# Reshaping a minibinder against a fimbrial usher protein

A glutamine stood out at this site on the fimbrial outer membrane usher protein: set in a strand beside a largely hydrophobic patch, it formed hydrogen bonds with both backbone and side-chain atoms of the starting minibinder.

Target sequence: MVDFETETSKPFYFLARRADGEPLTFGYEVEDDEGNNVGLVGQGSRVFIRTEKVPVSVKVATDKQQGLFCKITFDKQIDENNVYICR

Starting binder, 91 residues: GEEVEVEVEVEVTVEVDDNGEAIVDNKELDIAEALGSKNPPPVVAADAKKENGDYIFFIIVLYPDGRRVRFTERGPRTVTITVPVEVEVEQ

A model of the two together, with the target as the first chain:
């Protein structure tokens, strides 16, 4: 009998703000580096993502009509006590 | 395998903080164990604003495949939404 490791995704939550200091917009989309929809902006600019591992970066929608995004970059881990800046 | 759609009722409740502000946490639905499914659960995110003695809930369900469904509901402190979830059935 061979045990297989099943691929599992993990939830990550983090606080973020736009570069101008404003909160991100509730419900706006979060994409990974491959353009996959991996999360959303929750209440209070608390971002949720579900990925297999901490990504290098994610993009968060800022203007749905123009298709604009800002970018958040991580350093190997997500620190729940940090406020990330979406540029 | 075949996929069957099951409708799950989800309650979303406002907690009020010390400043009187409405708090609604994002939570994964705990439906995988109840249905015997091994698929990742959908996530329910909500915001709420007090309006005329009730709360207006803005609710988004995010599915594992990235699909989203939005609800806008009004209620005193708790609202219920119905979330369709696909469950794989053995042959």
């Amino acid at each position: 009998m061979v045990d297989f490791e099943t691929e599992t995704s993990k939830p990550f939550y983090f606080l973020a703000r736009r570069a101008d200091g404003e909160p991100l917009t509730f419900g706006y989309e979060v994409e990974d580096d491959e353009g996959n929809n991996v999360g959303l902006v929750g209440q209070g600019s608390r971002v949720f993502i579900r990925t297999e591992k901490v990504p290098v970066s994610v993009k968060v929608a800022t203007d749905k009509q123009q298709g604009l995004f800002c970018k958040i970059t991580f350093d190997k881990q997500i620190d729940e006590n940090n406020v990330y800046i979406c540029r | 395998g075949e996929e069957v759609e099951v409708e799950v009722e989800v309650e979303v409740t406002v907690e009020v903080d010390d400043n009187g502000e409405a708090i609604v946490d994002n939570k994964e639905l705990d439906i995988a164990e109840a249905l015997g499914s091994k698929n990742p659960p959908p996530v329910v995110a909500a915001d709420a604003k007090k309006e005329n003695g009730d709360y207006i809930f803005f609710i988004i369900v995010l599915y594992p495949d990235g699909r989203r469904v939005r609800f806008t509901e009004r209620g005193p402190r708790t609202v219920t939404i119905t979330v369709p979830v696909e469950v794989e059935v053995e042959q």

All structures and binding changes described here were computed predictions, and none was measured.

The glutamine, target Gln43, bonded to binder Asp47 and to the backbone of binder Ala22 and Val24. The binder's third and fourth strands lay against the target's Phe26, Leu40 and Phe48. Each candidate was made from the best design so far, the incumbent, and compared with it.

## 1. Arg68Tyr

The Arg68Tyr variant was predicted to lose much of its affinity for the target. On the binder's fifth strand, the arginine had hydrogen-bonded to target Asn37 and the backbone of Gly27 and Gly39, while resting against Glu29. With tyrosine, the binder could not be placed reliably, perhaps because a rigid ring could not follow the arginine's flexible path.

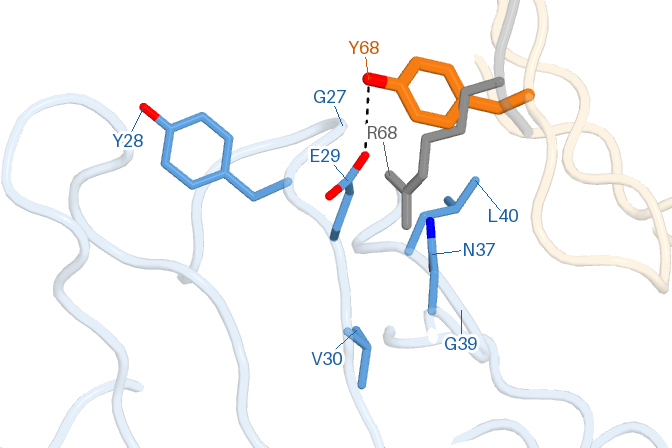
Arg68Tyr, with the old side chain gray, the new one orange, and target residues including Gly27, Glu29, Asn37 and Gly39 blue. Dashes in these pictures mark polar contacts in a single prediction; the text counts only contacts that most of the models share.

## 2. Val44Ile and Ile60Val

With Val44Ile and Ile60Val in place, the modelled binder underperformed the incumbent. Position 44, on the third strand, had no consistent target contact in either form. On the fourth strand, shortening Ile60 kept target Phe26 but exchanged Gly27 for Leu40. The loss could not be assigned to either replacement, and the pair was dropped.

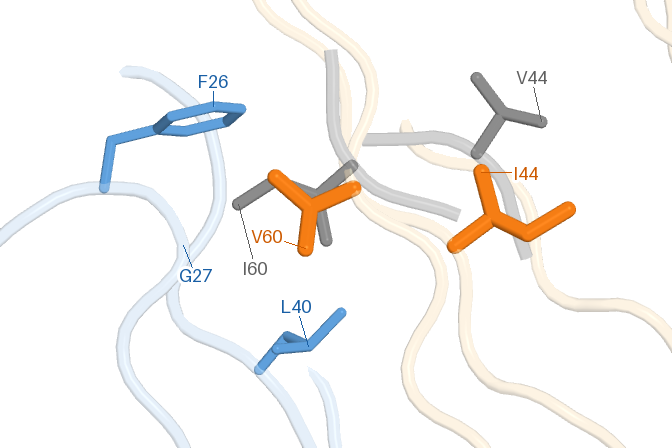
Ile60Val and Val44Ile, with target Phe26, Gly27 and Leu40.

## 3. Ala48Phe and Arg68Met

When Ala48Phe and Arg68Met were made together, predicted binding stayed about level. Position 48, on the third strand, only grazed target Gln43 before and after. Met68 lay against target Glu29 and Leu40 without the arginine's hydrogen bonds, and binder Ala22 lost its bond to Gln43. A slender, flexible chain may therefore have sufficed at 68, although methionine was not tested alone. Neither replacement was kept.

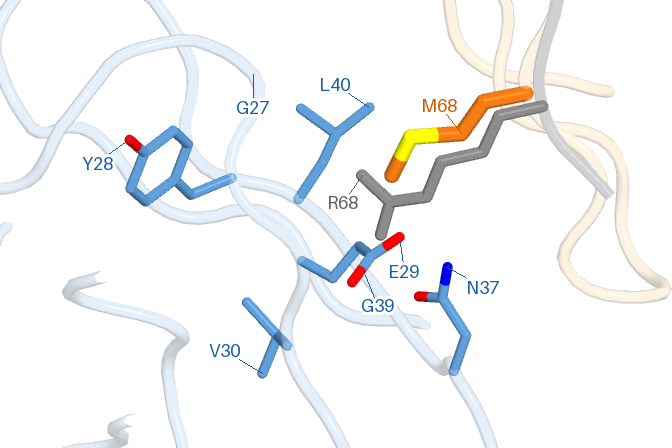
Arg68Met among target residues including Glu29, Asn37 and Leu40.

## 4. Leu62Phe

Judged against the incumbent, Leu62Phe conferred greatly diminished predicted binding. This fourth-strand leucine had nestled against target Gly39, Leu40 and Phe48, and the variant gave no trustworthy arrangement of the complex. Packing over a glycine brings a side chain close to the target's backbone, which probably left little room for a ring.

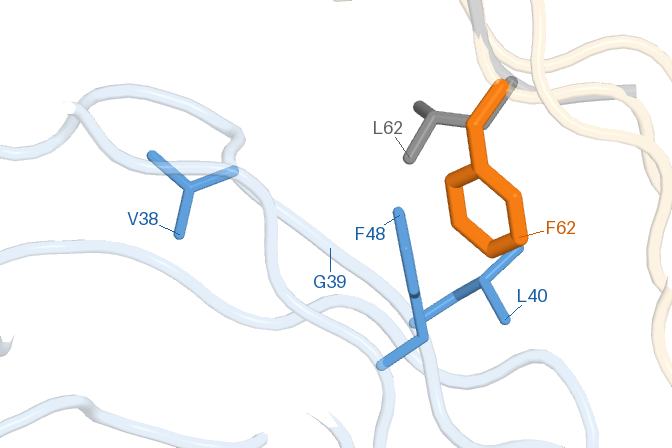
Leu62Phe laid onto the earlier design's pose, beside target Val38, Gly39, Leu40 and Phe48.

## 5. Ala22Ser

Computed binding under Ala22Ser was preserved. This second-strand residue bonded to target Gln43 through its backbone, and serine did the same, so the added hydroxyl apparently offered nothing further. The starting design remained the incumbent.

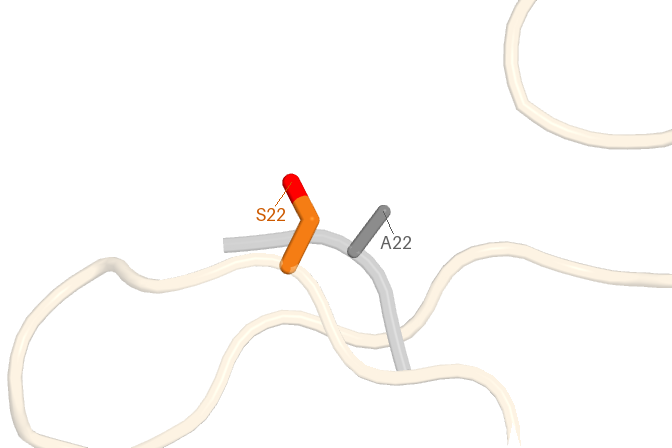
Ala22Ser, with no target residue close enough to be drawn.

## 6. Val43Ile and Ala45Val

The variant carrying Val43Ile and Ala45Val was predicted to gain a great deal of affinity, and it became the incumbent. On the third strand, Val43 had touched target Phe48, whereas isoleucine reached Ile49 and Arg50. Ala45 had met only target Leu40, whereas valine also engaged Phe26, Gly42 and Phe48.

A binder loop joined in, with Asn26 settling on target Phe48 and Lys27 lying against Tyr13 and forming a salt bridge with Glu80. Binder Asp47 gave up its packing against Gln43. The larger branched side chains plausibly filled spare room over the hydrophobic patch, though their separate contributions were unknown.

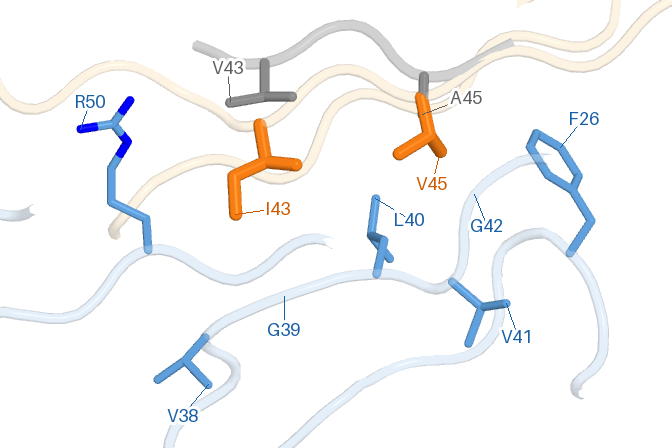
Ala45Val and Val43Ile, with target residues including Phe26, Leu40, Gly42 and Arg50.

## 7. Glu90Tyr

With Glu90Tyr in place, the binder appeared to match the incumbent in predicted affinity. Neither side chain held a contact with the target from this loop near the binder's C-terminus, which probably explained the indifference. Glutamate stayed.

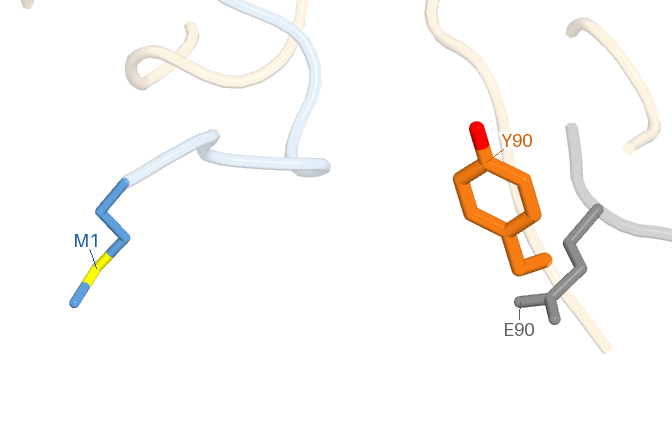
Glu90Tyr, with target Met1.

## 8. Ala46Asn

When Ala46Asn was made, predicted binding fell steeply. The third-strand alanine had only brushed target Phe26 and Gln43, and the variant had no dependable bound position, so the contacts explained little. Asparagine is larger, polar and a poor strand former, and it may have disturbed the strand carrying binder Val45 and Asp47.

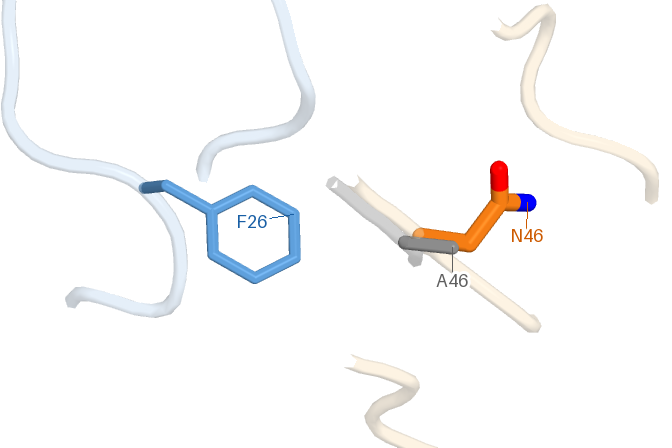
Ala46Asn, with target Phe26.

## 9. Val44Ile

Set against the incumbent, Val44Ile conferred improved predicted binding, and it was carried forward. Neither residue made lasting contact with the target, so any effect was presumably indirect. Side chains alternate sides along a strand, and this one may have supported Ile43 and Val45 from behind. The same replacement had been part of an unsuccessful pair in candidate 2, before those neighbours changed.

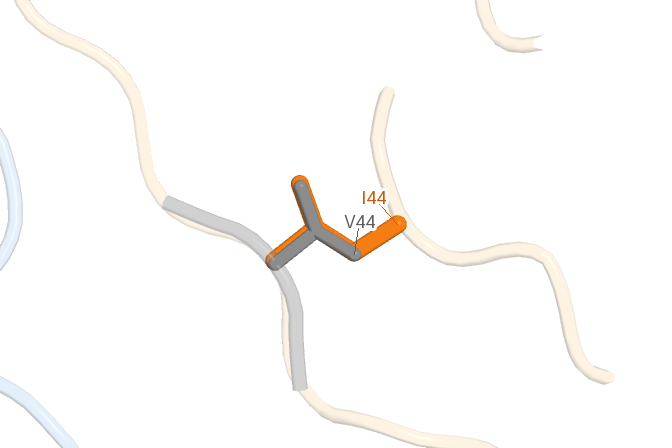
Val44Ile, with no target residue near enough to show.

## 10. Phe58Ile

Modelled binding under Phe58Ile was impaired. The fourth-strand phenylalanine had scarcely reached target Phe26, and isoleucine packed against it, but binder Lys27 lost its salt bridge to target Glu80. The ring may have helped shape the binder in a way that the closer local contact could not repay.

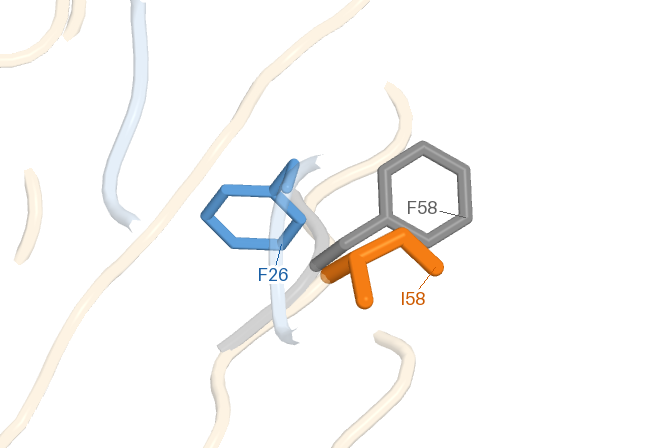
Phe58Ile, with target Phe26.

## 11. Ile60Val

The Ile60Val variant was predicted to keep roughly the incumbent's affinity. Isoleucine by now touched target Phe26, Gly27 and Leu40, and valine surrendered only Gly27. Covering the hydrophobic side chains seemed sufficient in this background, but with no gain, isoleucine stayed.

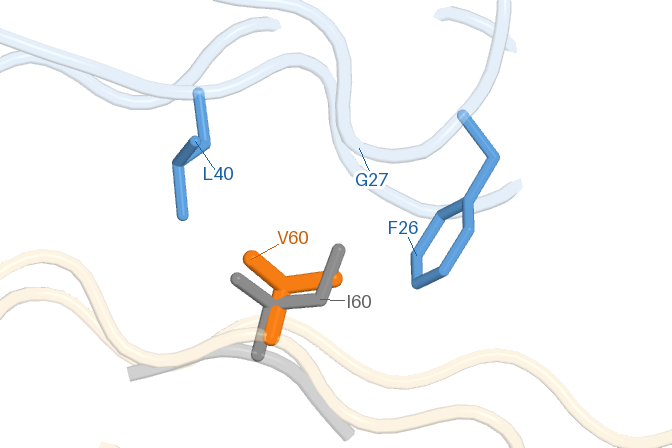
Ile60Val beside target Phe26, Gly27 and Leu40.

## 12. Leu62Glu

With Leu62Glu in place, the binder fell far short of the incumbent in computed affinity. Leucine had covered target Asn37, Gly39 and Leu40, while glutamate retained only Leu40. A carboxylate is costly to strip of water against a nonpolar surface. Taken with the phenylalanine result, this suggested that position 62 needed both hydrophobicity and a modest size.

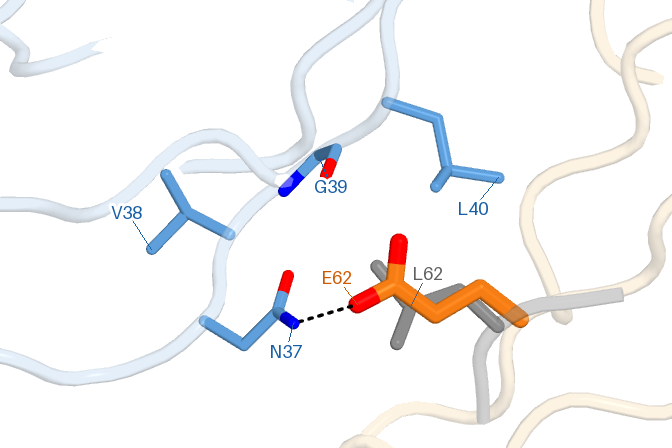
Leu62Glu beside target Asn37, Val38, Gly39 and Leu40.

## 13. Asn39Arg and Ile43Val

When Asn39Arg and Ile43Val were introduced, expected binding dropped sharply. Binder position 39, in a loop, had no regular target partner either way. Returning to valine at 43 kept target Phe48 but lost Ile49 and Arg50, and binder Asn26 came off Phe48. The contacts pointed toward the shorter reach at 43, although an effect of the new arginine could not be excluded.

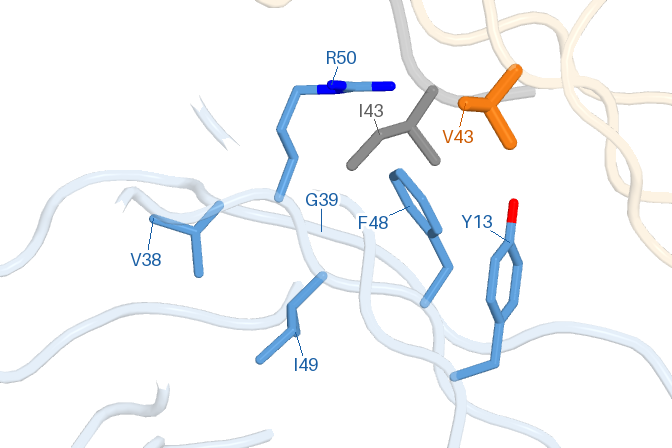
Ile43Val, with target residues including Phe48, Ile49 and Arg50.

## 14. Asp30Glu and Ile60Val

Compared with the incumbent, Asp30Glu with Ile60Val conferred diminished predicted binding. From a binder loop, Asp30 had hydrogen-bonded to target Tyr13 and formed a salt bridge with Arg50. Glutamate kept only the salt bridge, and Val60 again lost target Gly27. Because Ile60Val alone had been neutral on this incumbent, the longer acid was the likelier cause, by itself or in combination.

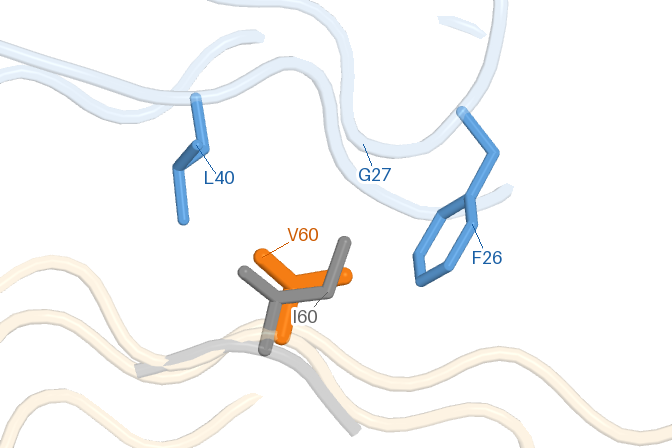
Ile60Val, with target Phe26, Gly27 and Leu40.

## 15. Glu33Arg and Glu86Ile

Predicted binding under Glu33Arg and Glu86Ile was weakened. Position 33 lay in the binder's helix and position 86 in its sixth strand, and neither steadily engaged the target before or after. The pair made the binder less negative, but the contacts did not explain the loss.

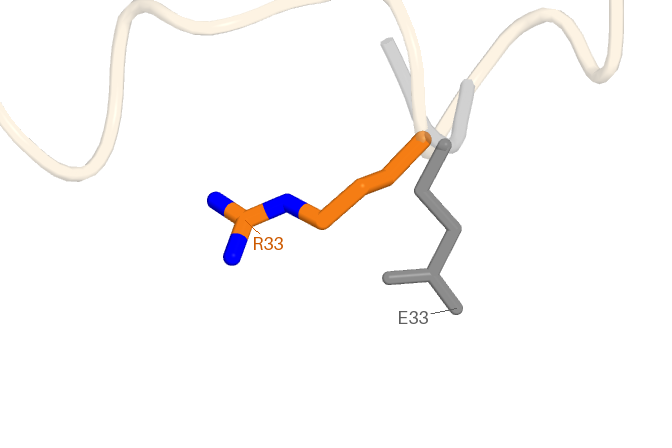
Glu33Arg, with no target residue within drawing distance.

## 16. Asp47Leu and Phe58Met

The variant with Asp47Leu and Phe58Met was expected to suffer a large loss of affinity. On the third strand, Asp47 had leaned on target Phe26 and hydrogen-bonded to Gln43. Leucine touched both, but its side chain could not make that bond. Met58 packed against Phe26, which the phenylalanine had only skimmed. Losing the polar bond, the ring or both could have been responsible.

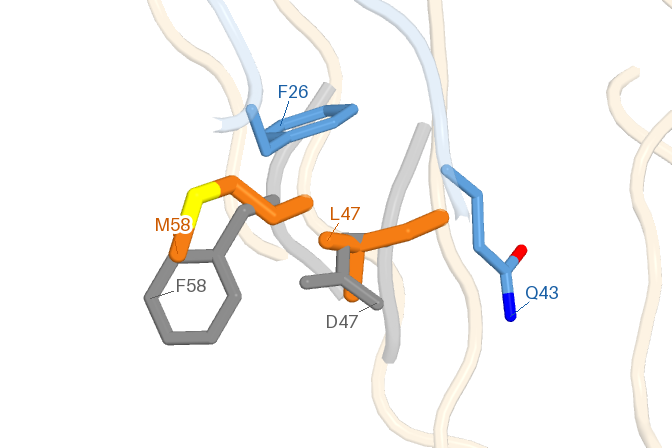
Asp47Leu and Phe58Met, with target Phe26 and Gln43.

## 17. Ile43Pro and Arg70Ala

With Ile43Pro and Arg70Ala in place, the modelled binder trailed the incumbent badly. Pro43 met target Leu40 instead of Phe48, Ile49 and Arg50. The binder shifted, its Asn26 leaving target Phe48 and its Leu62 leaving Gly39. On the fifth strand, Ala70 removed a positive charge near target Lys64, which should ease repulsion. Proline, which lacks a backbone NH and distorts strands, was thus the more plausible culprit, though it was not tested alone.

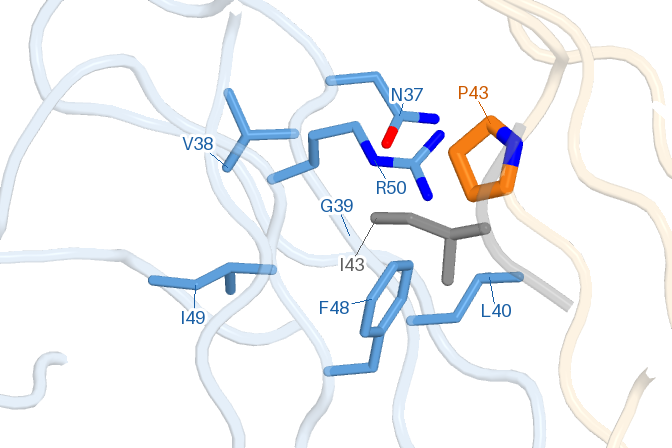
Ile43Pro, with target residues including Leu40, Phe48, Ile49 and Arg50.

## 18. Glu88Thr

When Glu88Thr was made, computed binding hardly moved. Threonine generally suits strands, but this sixth-strand position had no persistent target contact with either residue. The replacement was not kept.

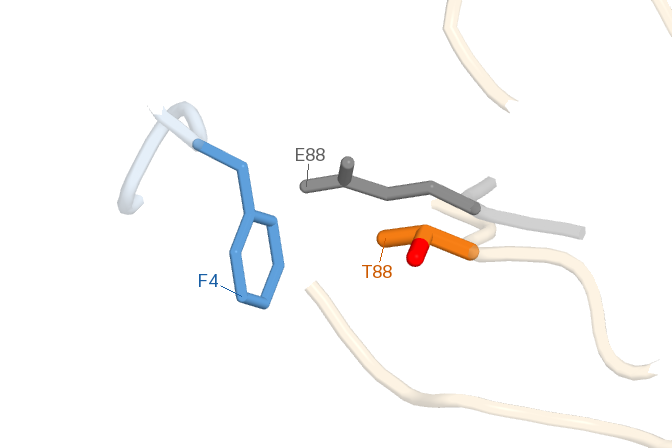
Glu88Thr, with target Phe4.

## The best design and what the target favored

Candidate 9 was the best overall, carrying Val43Ile, Val44Ile and Ala45Val. It was predicted to bind far better than the starting design, and its interface was modelled with confidence.

Final sequence: GEEVEVEVEVEVTVEVDDNGEAIVDNKELDIAEALGSKNPPPIIVADAKKENGDYIFFIIVLYPDGRRVRFTERGPRTVTITVPVEVEVEQ

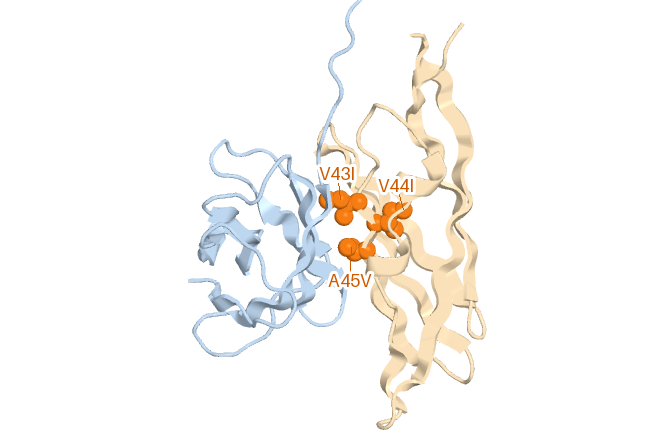
The whole final complex, with the target pale blue, the binder pale orange and the side chains that differ from the start as orange spheres.

The predictions favored medium-sized, branched hydrophobic side chains at the centre of the interface. Binder Ile43 reached target Phe48, Ile49 and Arg50, while Val45 sat among Phe26, Leu40, Gly42 and Phe48. Binder Leu62 covered target Asn37, Gly39 and Leu40, and position 60 accepted isoleucine or, in the final background, valine against Phe26 and Leu40. Isoleucine at 44 and phenylalanine at 58 were preferred despite little or no direct contact.

Around that centre, the favored design paired binder Asp47 and the backbone of residues 22 and 24 with target Gln43, binder Asp30 with Tyr13 and Arg50, and binder Lys27 with Glu80. Binder Arg68 ended in a salt bridge with target Glu29, although methionine was tolerated there in a paired replacement.

The predictions argued against aromatic rings at binder positions 62 and 68, an acid at 62 and asparagine at 46. Less directly, since these came in pairs, they disfavored valine or proline at 43, a longer acid at 30 and leucine at 47.